Biochemist: How does a nanobody hold on to a surface where a few greasy side chains sit among many charged and polar ones? That is the problem posed by our target, a DUF4440 domain-containing protein from the Terrabacteria group.

The target sequence is: MSKHTELQIIEIEERLRQAMLKSDLAELDALIAPELIFTGYLGQLVSKEQDLDMHRSGAIAIQSIMPSERQIQLNDGFSIVSVRMYMSSSYQGTQMEGNFRFTRVWAVSSVGLLQIVAGHVGMVAS

The starting nanobody is: EVQLVESGGGLVQPGGSLRLSCAASGFTFRISVMGWFRQAPGQEREFVALINWRDGKTDYEDSAKGRFTISRDNAKNTVYLQMNSLKPEDTGVYFCAALLRKPGTKIAQEYWGQGTQVTVSS

A model of the two together, with the target as the first chain:
Amino acid sequence: MSKHTELQIIEIEERLRQAMLKSDLAELDALIAPELIFTGYLGQLVSKEQDLDMHRSGAIAIQSIMPSERQIQLNDGFSIVSVRMYMSSSYQGTQMEGNFRFTRVWAVSSVGLLQIVAGHVGMVAS
Amino acid sequence: EVQLVESGGGLVQPGGSLRLSCAASGFTFRISVMGWFRQAPGQEREFVALINWRDGKTDYEDSAKGRFTISRDNAKNTVYLQMNSLKPEDTGVYFCAALLRKPGTKIAQEYWGQGTQVTVSS
């Protein structure tokens, strides 16, 4: 298994950010593993299909994502990213603006692509 | 304590050139990656160019390919962006970004400069 570099992780993180902003279903499908385990900021589990459905339906629409305080940890077979994102978005008609912290695990998934296999988003106070 | 100081921005006519510099200081960390992002008024900040510090491998966003060149001076902890054939669409604030790896760990931390203005207009 090829070891990925920090540069490659920055690149794929930027791809993800653009895909989220555009609700680009093809890119999101390419970046998210079928075996995704994701926990939303309310503690809810979100599968890959649920995430794609929110973008497809317009239930989530993201107007801006400003990343900061990113940390990247490279490991054998996976990488961990923690990033603060100031986001402006609407979810099911409710507009939200604030700081969130995402933890994402990137790994070569069962389909042989570097994809998000696990993640968690929490709200950042102040 | 970590500081990224951009310079070299300015006003230029379409077709002109500018060279941006960003010097990194205030740390004992190893530089892993440095590069440039830009933000036009009312737009999202966009990736422009990145360079891997150790081996010099580069990556460019599509519109920059063939016009922009990123380079580094390892001794000065400085990254450069040579921008040629500038277009009005290149107007924006250009931010330096650096990923610094903490010695003895697998963790790299991202830092940002305050930005330098580039304006391309006739």

Structural biologist: All the structures and binding outcomes here are computed, and none has been measured. Numbering runs sequentially along each chain, without an antibody scheme.

A target helix presents L7 and I10 among the acidic E6, E11 and E14. Nanobody residues V33, F47, L50, D59 and L99 lie against it, while framework E44 pairs with target R17. Farther along CDR3, A108 and E110 make backbone hydrogen bonds with target I72 and R70.

Biochemist: Each step changes the current lead, our best nanobody so far. Is L99K tolerated without loss of affinity?

Structural biologist: No, predicted affinity falls sharply. In CDR3, L99 rests against target E6, I10 and I72, whereas the lysine variant cannot be placed reliably on the target. A charge beside two isoleucines probably costs more than any attraction to E6 repays.

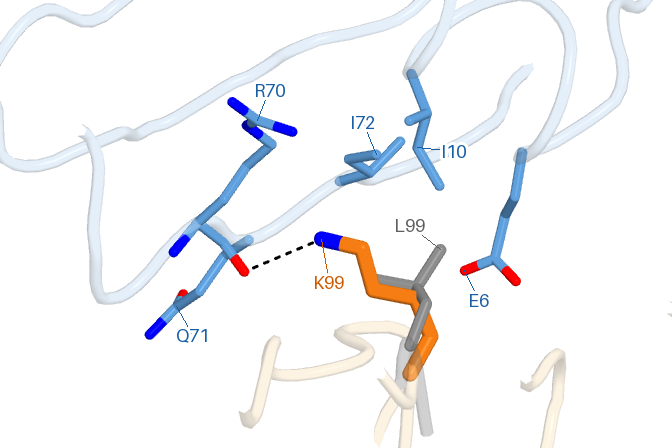
L99K is shown with target E6, I10, R70, Q71 and I72, with the old side chain gray, the new one orange and target residues blue. Here and below, any dashes link polar atoms that lie close in one sampled model; the description keeps to bonds found in a majority of the models.

Biochemist: Before I put K102E+K106H on the order sheet, does it hurt binding?

Structural biologist: Yes, predicted binding suffers. Both positions are in CDR3. K102 grazes target Q71, and glutamate there finds no lasting partner. K106 hydrogen-bonds to target N75, while the shorter histidine only brushes I72, Q73 and L74. Losing that bond may matter, but the two substitutions cannot be judged separately.

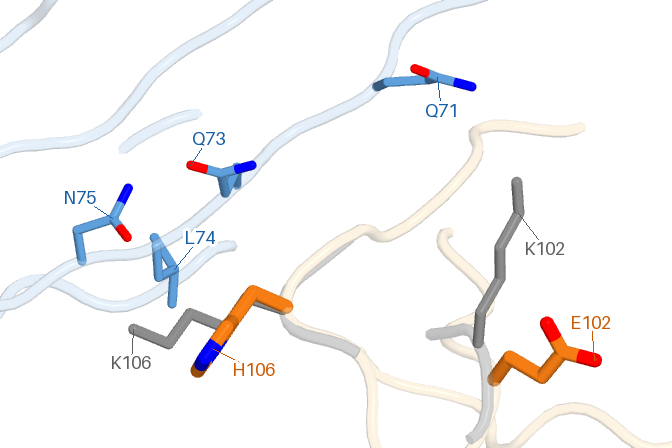
K102E+K106H is shown with target Q71, Q73, L74 and N75.

Biochemist: Does L50I+L99D sacrifice binding strength?

Structural biologist: Yes, a great deal of predicted strength is lost, and no dependable bound arrangement emerges. In the current lead, CDR2's L50 covers target L7 and I10, and L99 meets target E6, I10 and I72. Aspartate at 99 would put a negative charge beside both a glutamate and hydrophobic side chains. That seems unfavorable, although the altered branching at 50 could contribute.

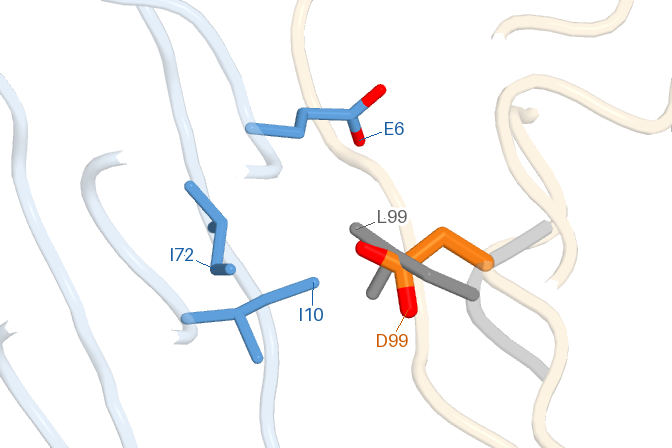
L99D is shown with target E6, I10 and I72.

Biochemist: Does E110Y improve binding to the target?

Structural biologist: No, it makes modelled binding much worse. Besides its backbone bond, CDR3's E110 lies against target R70 and forms a salt bridge with it. Tyrosine cannot supply that charge pairing, which may help anchor the loop. The variant's placement is too uncertain to describe new contacts.

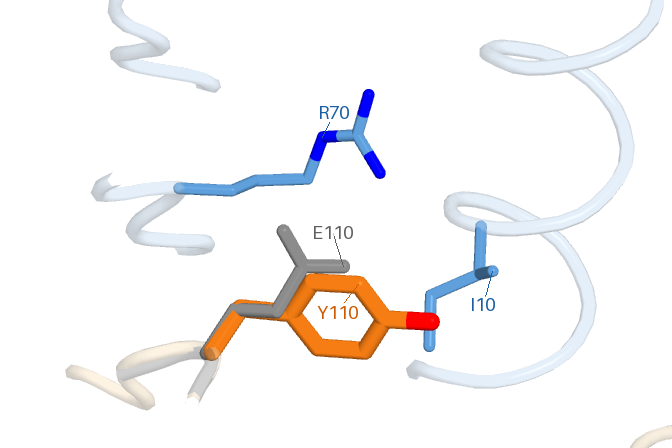
E110Y is shown with target I10 and R70.

Biochemist: Would N52D+R101H tighten or loosen the grip on the target?

Structural biologist: Tighten it, by prediction, so this becomes the current lead. In CDR2, N52 skims target L7, and aspartate skims both T5 and L7. In CDR3, R101's salt bridge to target E6 becomes a histidine hydrogen bond. These contacts do not readily explain the gain, and neither substitution can take the credit alone.

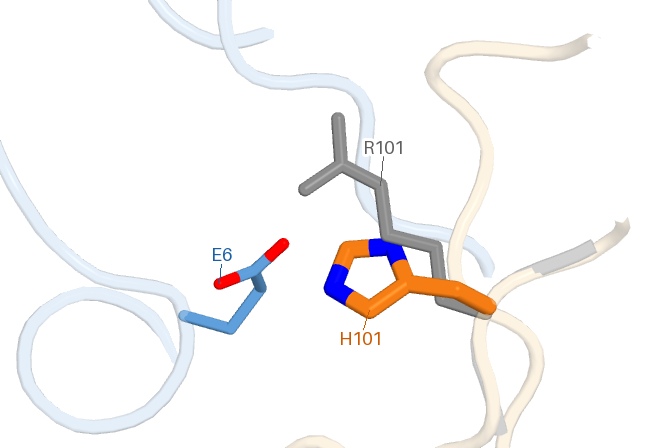
R101H is shown with target E6.

Biochemist: Is K57F+I107P tolerated without loss of affinity?

Structural biologist: No, computed affinity drops steeply, with no trustworthy model of the complex. Beforehand, CDR2's K57 only brushes target L7, and CDR3's I107 sits against target Q71. Proline might distort the backbone beside A108, which bonds to target I72, but the phenylalanine could also be responsible.

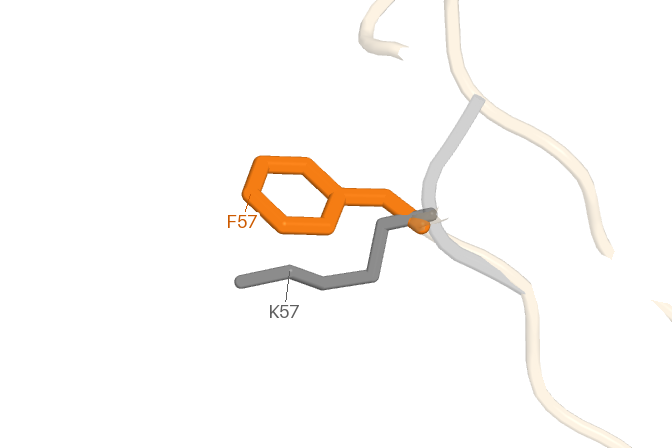
K57F is shown with the variant laid onto the earlier design's pose, with no target residue close enough to draw.

Biochemist: Before I order L50F, does it hurt binding?

Structural biologist: Yes, binding is expected to suffer. In the current lead, L50 contacts target L7, and phenylalanine reaches both L7 and I10. The contacts alone therefore don't explain the loss. Perhaps a rigid ring fits this part of the helix less comfortably than leucine.

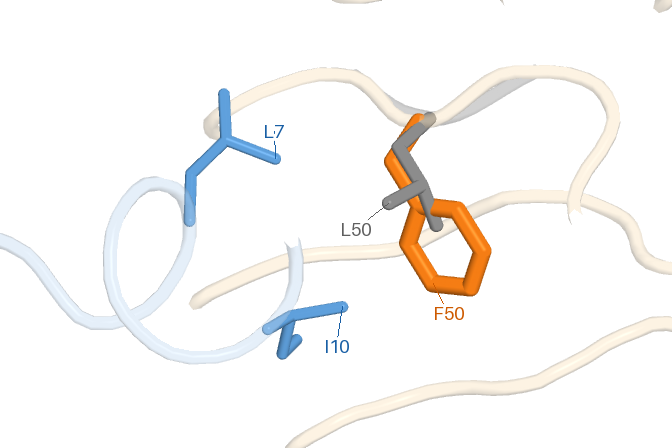
L50F is shown with target L7 and I10.

Biochemist: Does L99Y sacrifice binding strength?

Structural biologist: No, predicted strength improves, and Y99 joins D52 and H101 in the current lead. Leucine touches target E6, I10 and I72, while tyrosine settles against I10 alone, so the gain is not a matter of reaching more residues. A broad, uncharged ring may simply cover that hydrophobic spot better.

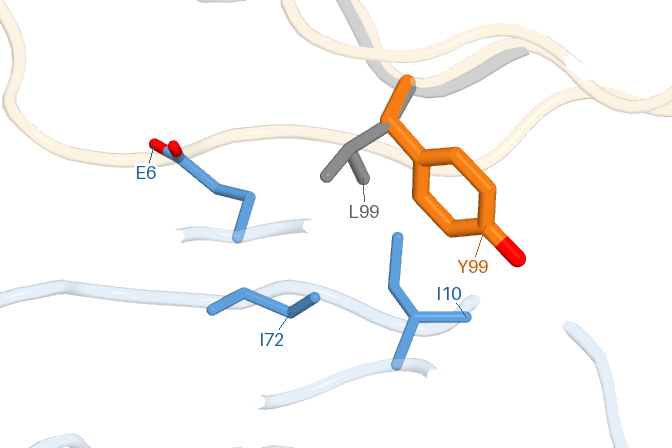
L99Y is shown with target E6, I10 and I72.

Biochemist: Does I107R improve binding?

Structural biologist: No, computed binding is worse. Isoleucine lies against target Q71, whereas arginine leans on Q73. Nearby, the nanobody's Q109 loses its hydrogen bonds to target Q71 and the R70 backbone. I infer that isoleucine helps seat this stretch of CDR3 along the target strand.

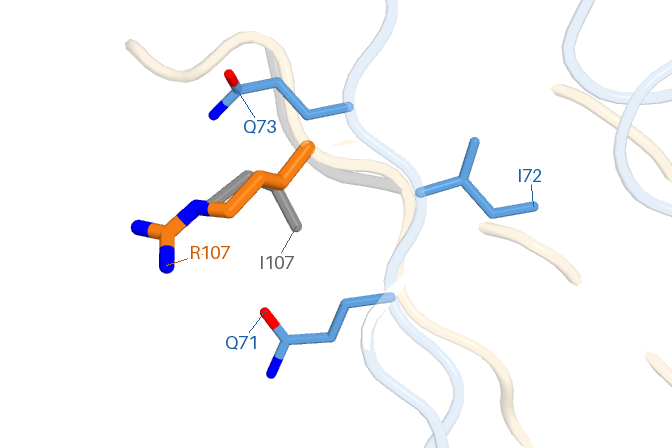
I107R is shown with target Q71, I72 and Q73.

Biochemist: Would Y99W tighten or loosen the grip?

Structural biologist: Likely neither, since the prediction is about the same, and Y99 stays. Both rings rest on target I10, although with tryptophan the nanobody's Q109 loses its bond to the target R70 backbone. Either aromatic seems to serve, with no evident reward for extra size.

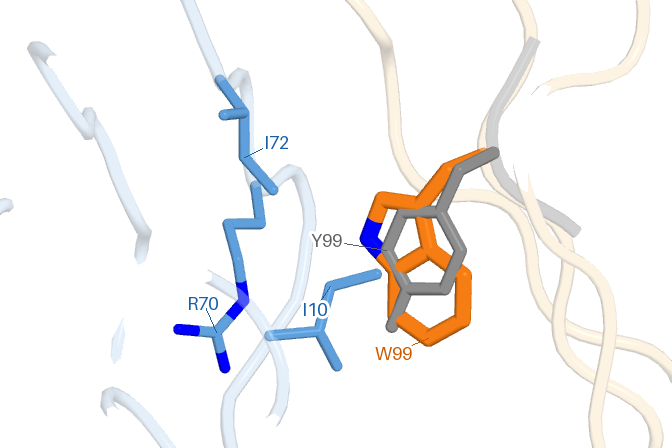
Y99W is shown with target I10, R70 and I72.

Biochemist: Is D59N tolerated without loss of affinity?

Structural biologist: Yes, with predicted affinity essentially unchanged. CDR2's D59 sits against target E11 despite their like charges, and asparagine keeps the contact while adding a hydrogen bond. Elsewhere, nanobody E110 gains a bond to the target R70 backbone as Q109 loses one, and framework E44 leaves target L21. These shifts may offset the relieved repulsion. The current lead keeps D59.

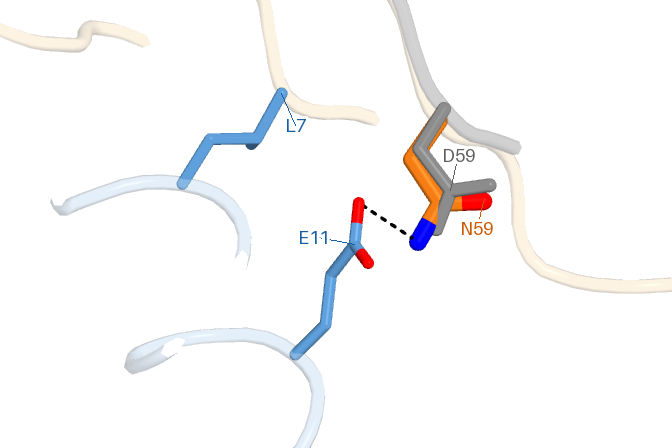
D59N is shown with target L7 and E11.

Biochemist: Before L50Y+D52L goes on the order sheet, does it hurt binding?

Structural biologist: Yes, modelled binding suffers badly. Tyrosine retains L50's contacts with target L7 and I10, and leucine at 52 presses on target T5, which aspartate only grazes. The nanobody's Y99 gains contacts with target R70 and I72, but framework E44 loses its hold on target L21, S64 and the I65 backbone. Extra bulk in CDR2 may tilt the nanobody, though neither substitution is isolated here.

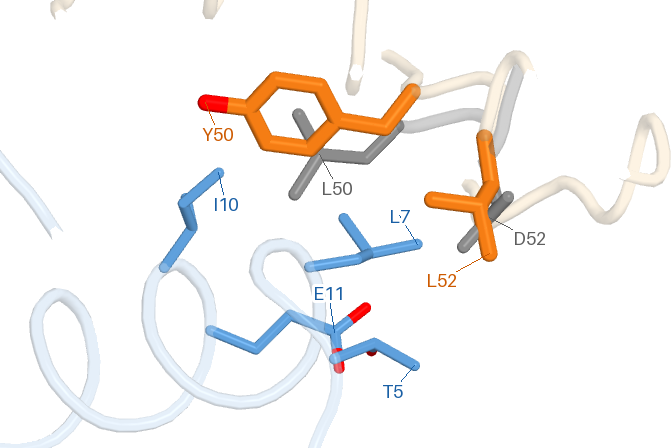
L50Y+D52L is shown with target T5, L7, I10 and E11.

Biochemist: Does Y99L+Q109Y sacrifice binding strength?

Structural biologist: Yes, predicted strength declines. Leucine at 99 touches target E6 as well as I10. Tyrosine at 109 stays against target Q71 but lacks glutamine's hydrogen bonds to Q71 and the R70 backbone. CDR3 gains contacts with target Q73 and the E69 backbone, while framework E44, R45 and F47 lose contacts with target L21, R17 and E14, respectively. The earlier step at 99 already favors tyrosine over leucine, so Q109Y's share is unclear.

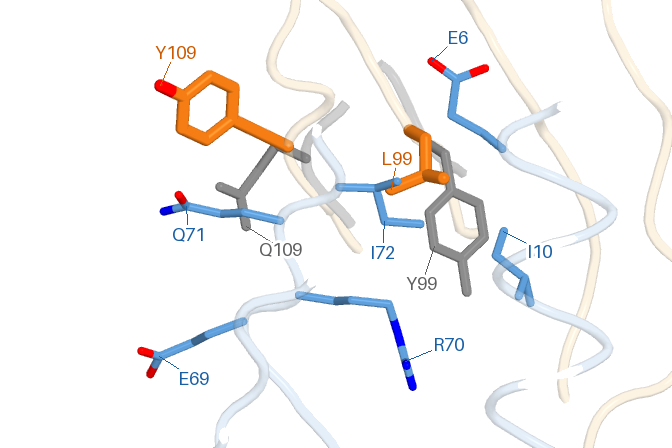
Y99L+Q109Y is shown with target E6, I10, E69, R70, Q71 and I72.

Biochemist: Does V33A+D52N improve binding?

Structural biologist: No, expected binding is far worse. CDR1's V33 nestles against target E6, L7 and I10, and alanine keeps no stable contact. Asparagine at 52 brushes target L7 but no longer T5, and framework R45 loses a hydrogen bond to the target P67 backbone. Lost valine packing is a plausible cause, but reversing N52D may add to it.

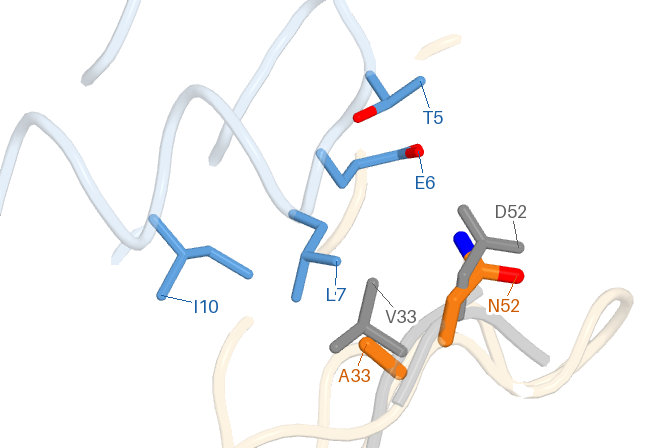
V33A+D52N is shown with target T5, E6, L7 and I10.

Biochemist: Would V33S+I107T tighten or loosen the grip?

Structural biologist: Loosen it greatly, according to the prediction. Serine at 33 gives up valine's packing and only skims target E6. Threonine at 107 keeps the contact with target Q71 and adds a hydrogen bond to Q73. Nanobody S32 and R45 lose their bonds to target E6 and P67, respectively. Target E6 gains a salt bridge from nanobody R54 but also has the like-charged D52 nearby, while nanobody D59 reaches target L7. Both pairs that shrink V33 fare poorly, which suggests, without proving, that its packing matters.

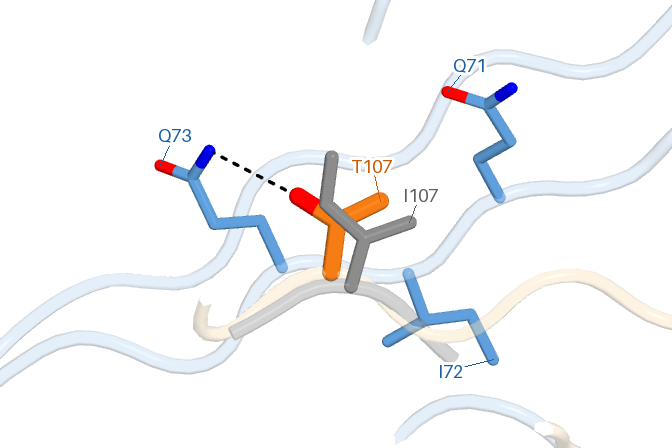
I107T is shown with target Q71, I72 and Q73.

Biochemist: Which design comes out best overall?

Structural biologist: The one carrying N52D+L99Y+R101H. It is predicted to bind better than the starting nanobody, with moderate confidence in its modelled interface.

Its sequence is: EVQLVESGGGLVQPGGSLRLSCAASGFTFRISVMGWFRQAPGQEREFVALIDWRDGKTDYEDSAKGRFTISRDNAKNTVYLQMNSLKPEDTGVYFCAAYLHKPGTKIAQEYWGQGTQVTVSS

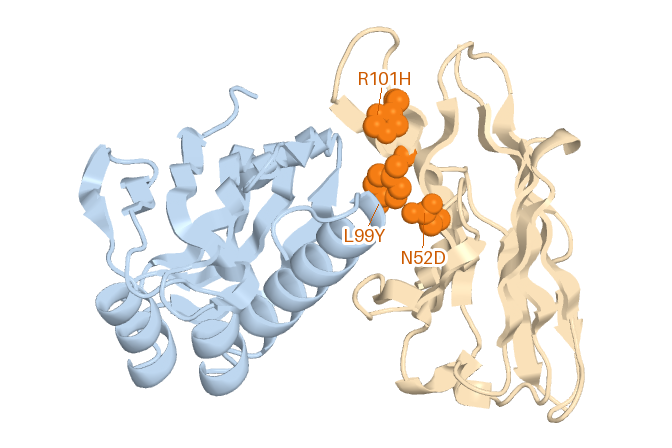
The whole final complex is shown with the target pale blue, the nanobody pale orange and the side chains of N52D+L99Y+R101H as orange spheres.

Biochemist: So what does this target want from a binder?

Structural biologist: The predictions favor well-fitted, uncharged cover over target L7 and I10: valine at nanobody position 33, leucine at 50, and tyrosine or tryptophan at 99. Around that patch they favor polar partners, with S32 and H101 bonding to target E6, though H101 is supported only together with D52. Position 59 accepts aspartate or asparagine.

Along the target strand and adjoining loops, the favored CDR3 keeps its backbone bonds at 108 and 110, with K106 meeting target N75, I107 and Q109 against target Q71, and an acidic E110 paired with target R70. Framework E44, R45 and F47 also carry contacts, although no step varies them.

The predictions argue against a charge at 99, a ring at 50, arginine at 107 and tyrosine in place of the acid at 110. From paired substitutions only, they also caution against proline at 107 and a smaller side chain at 33.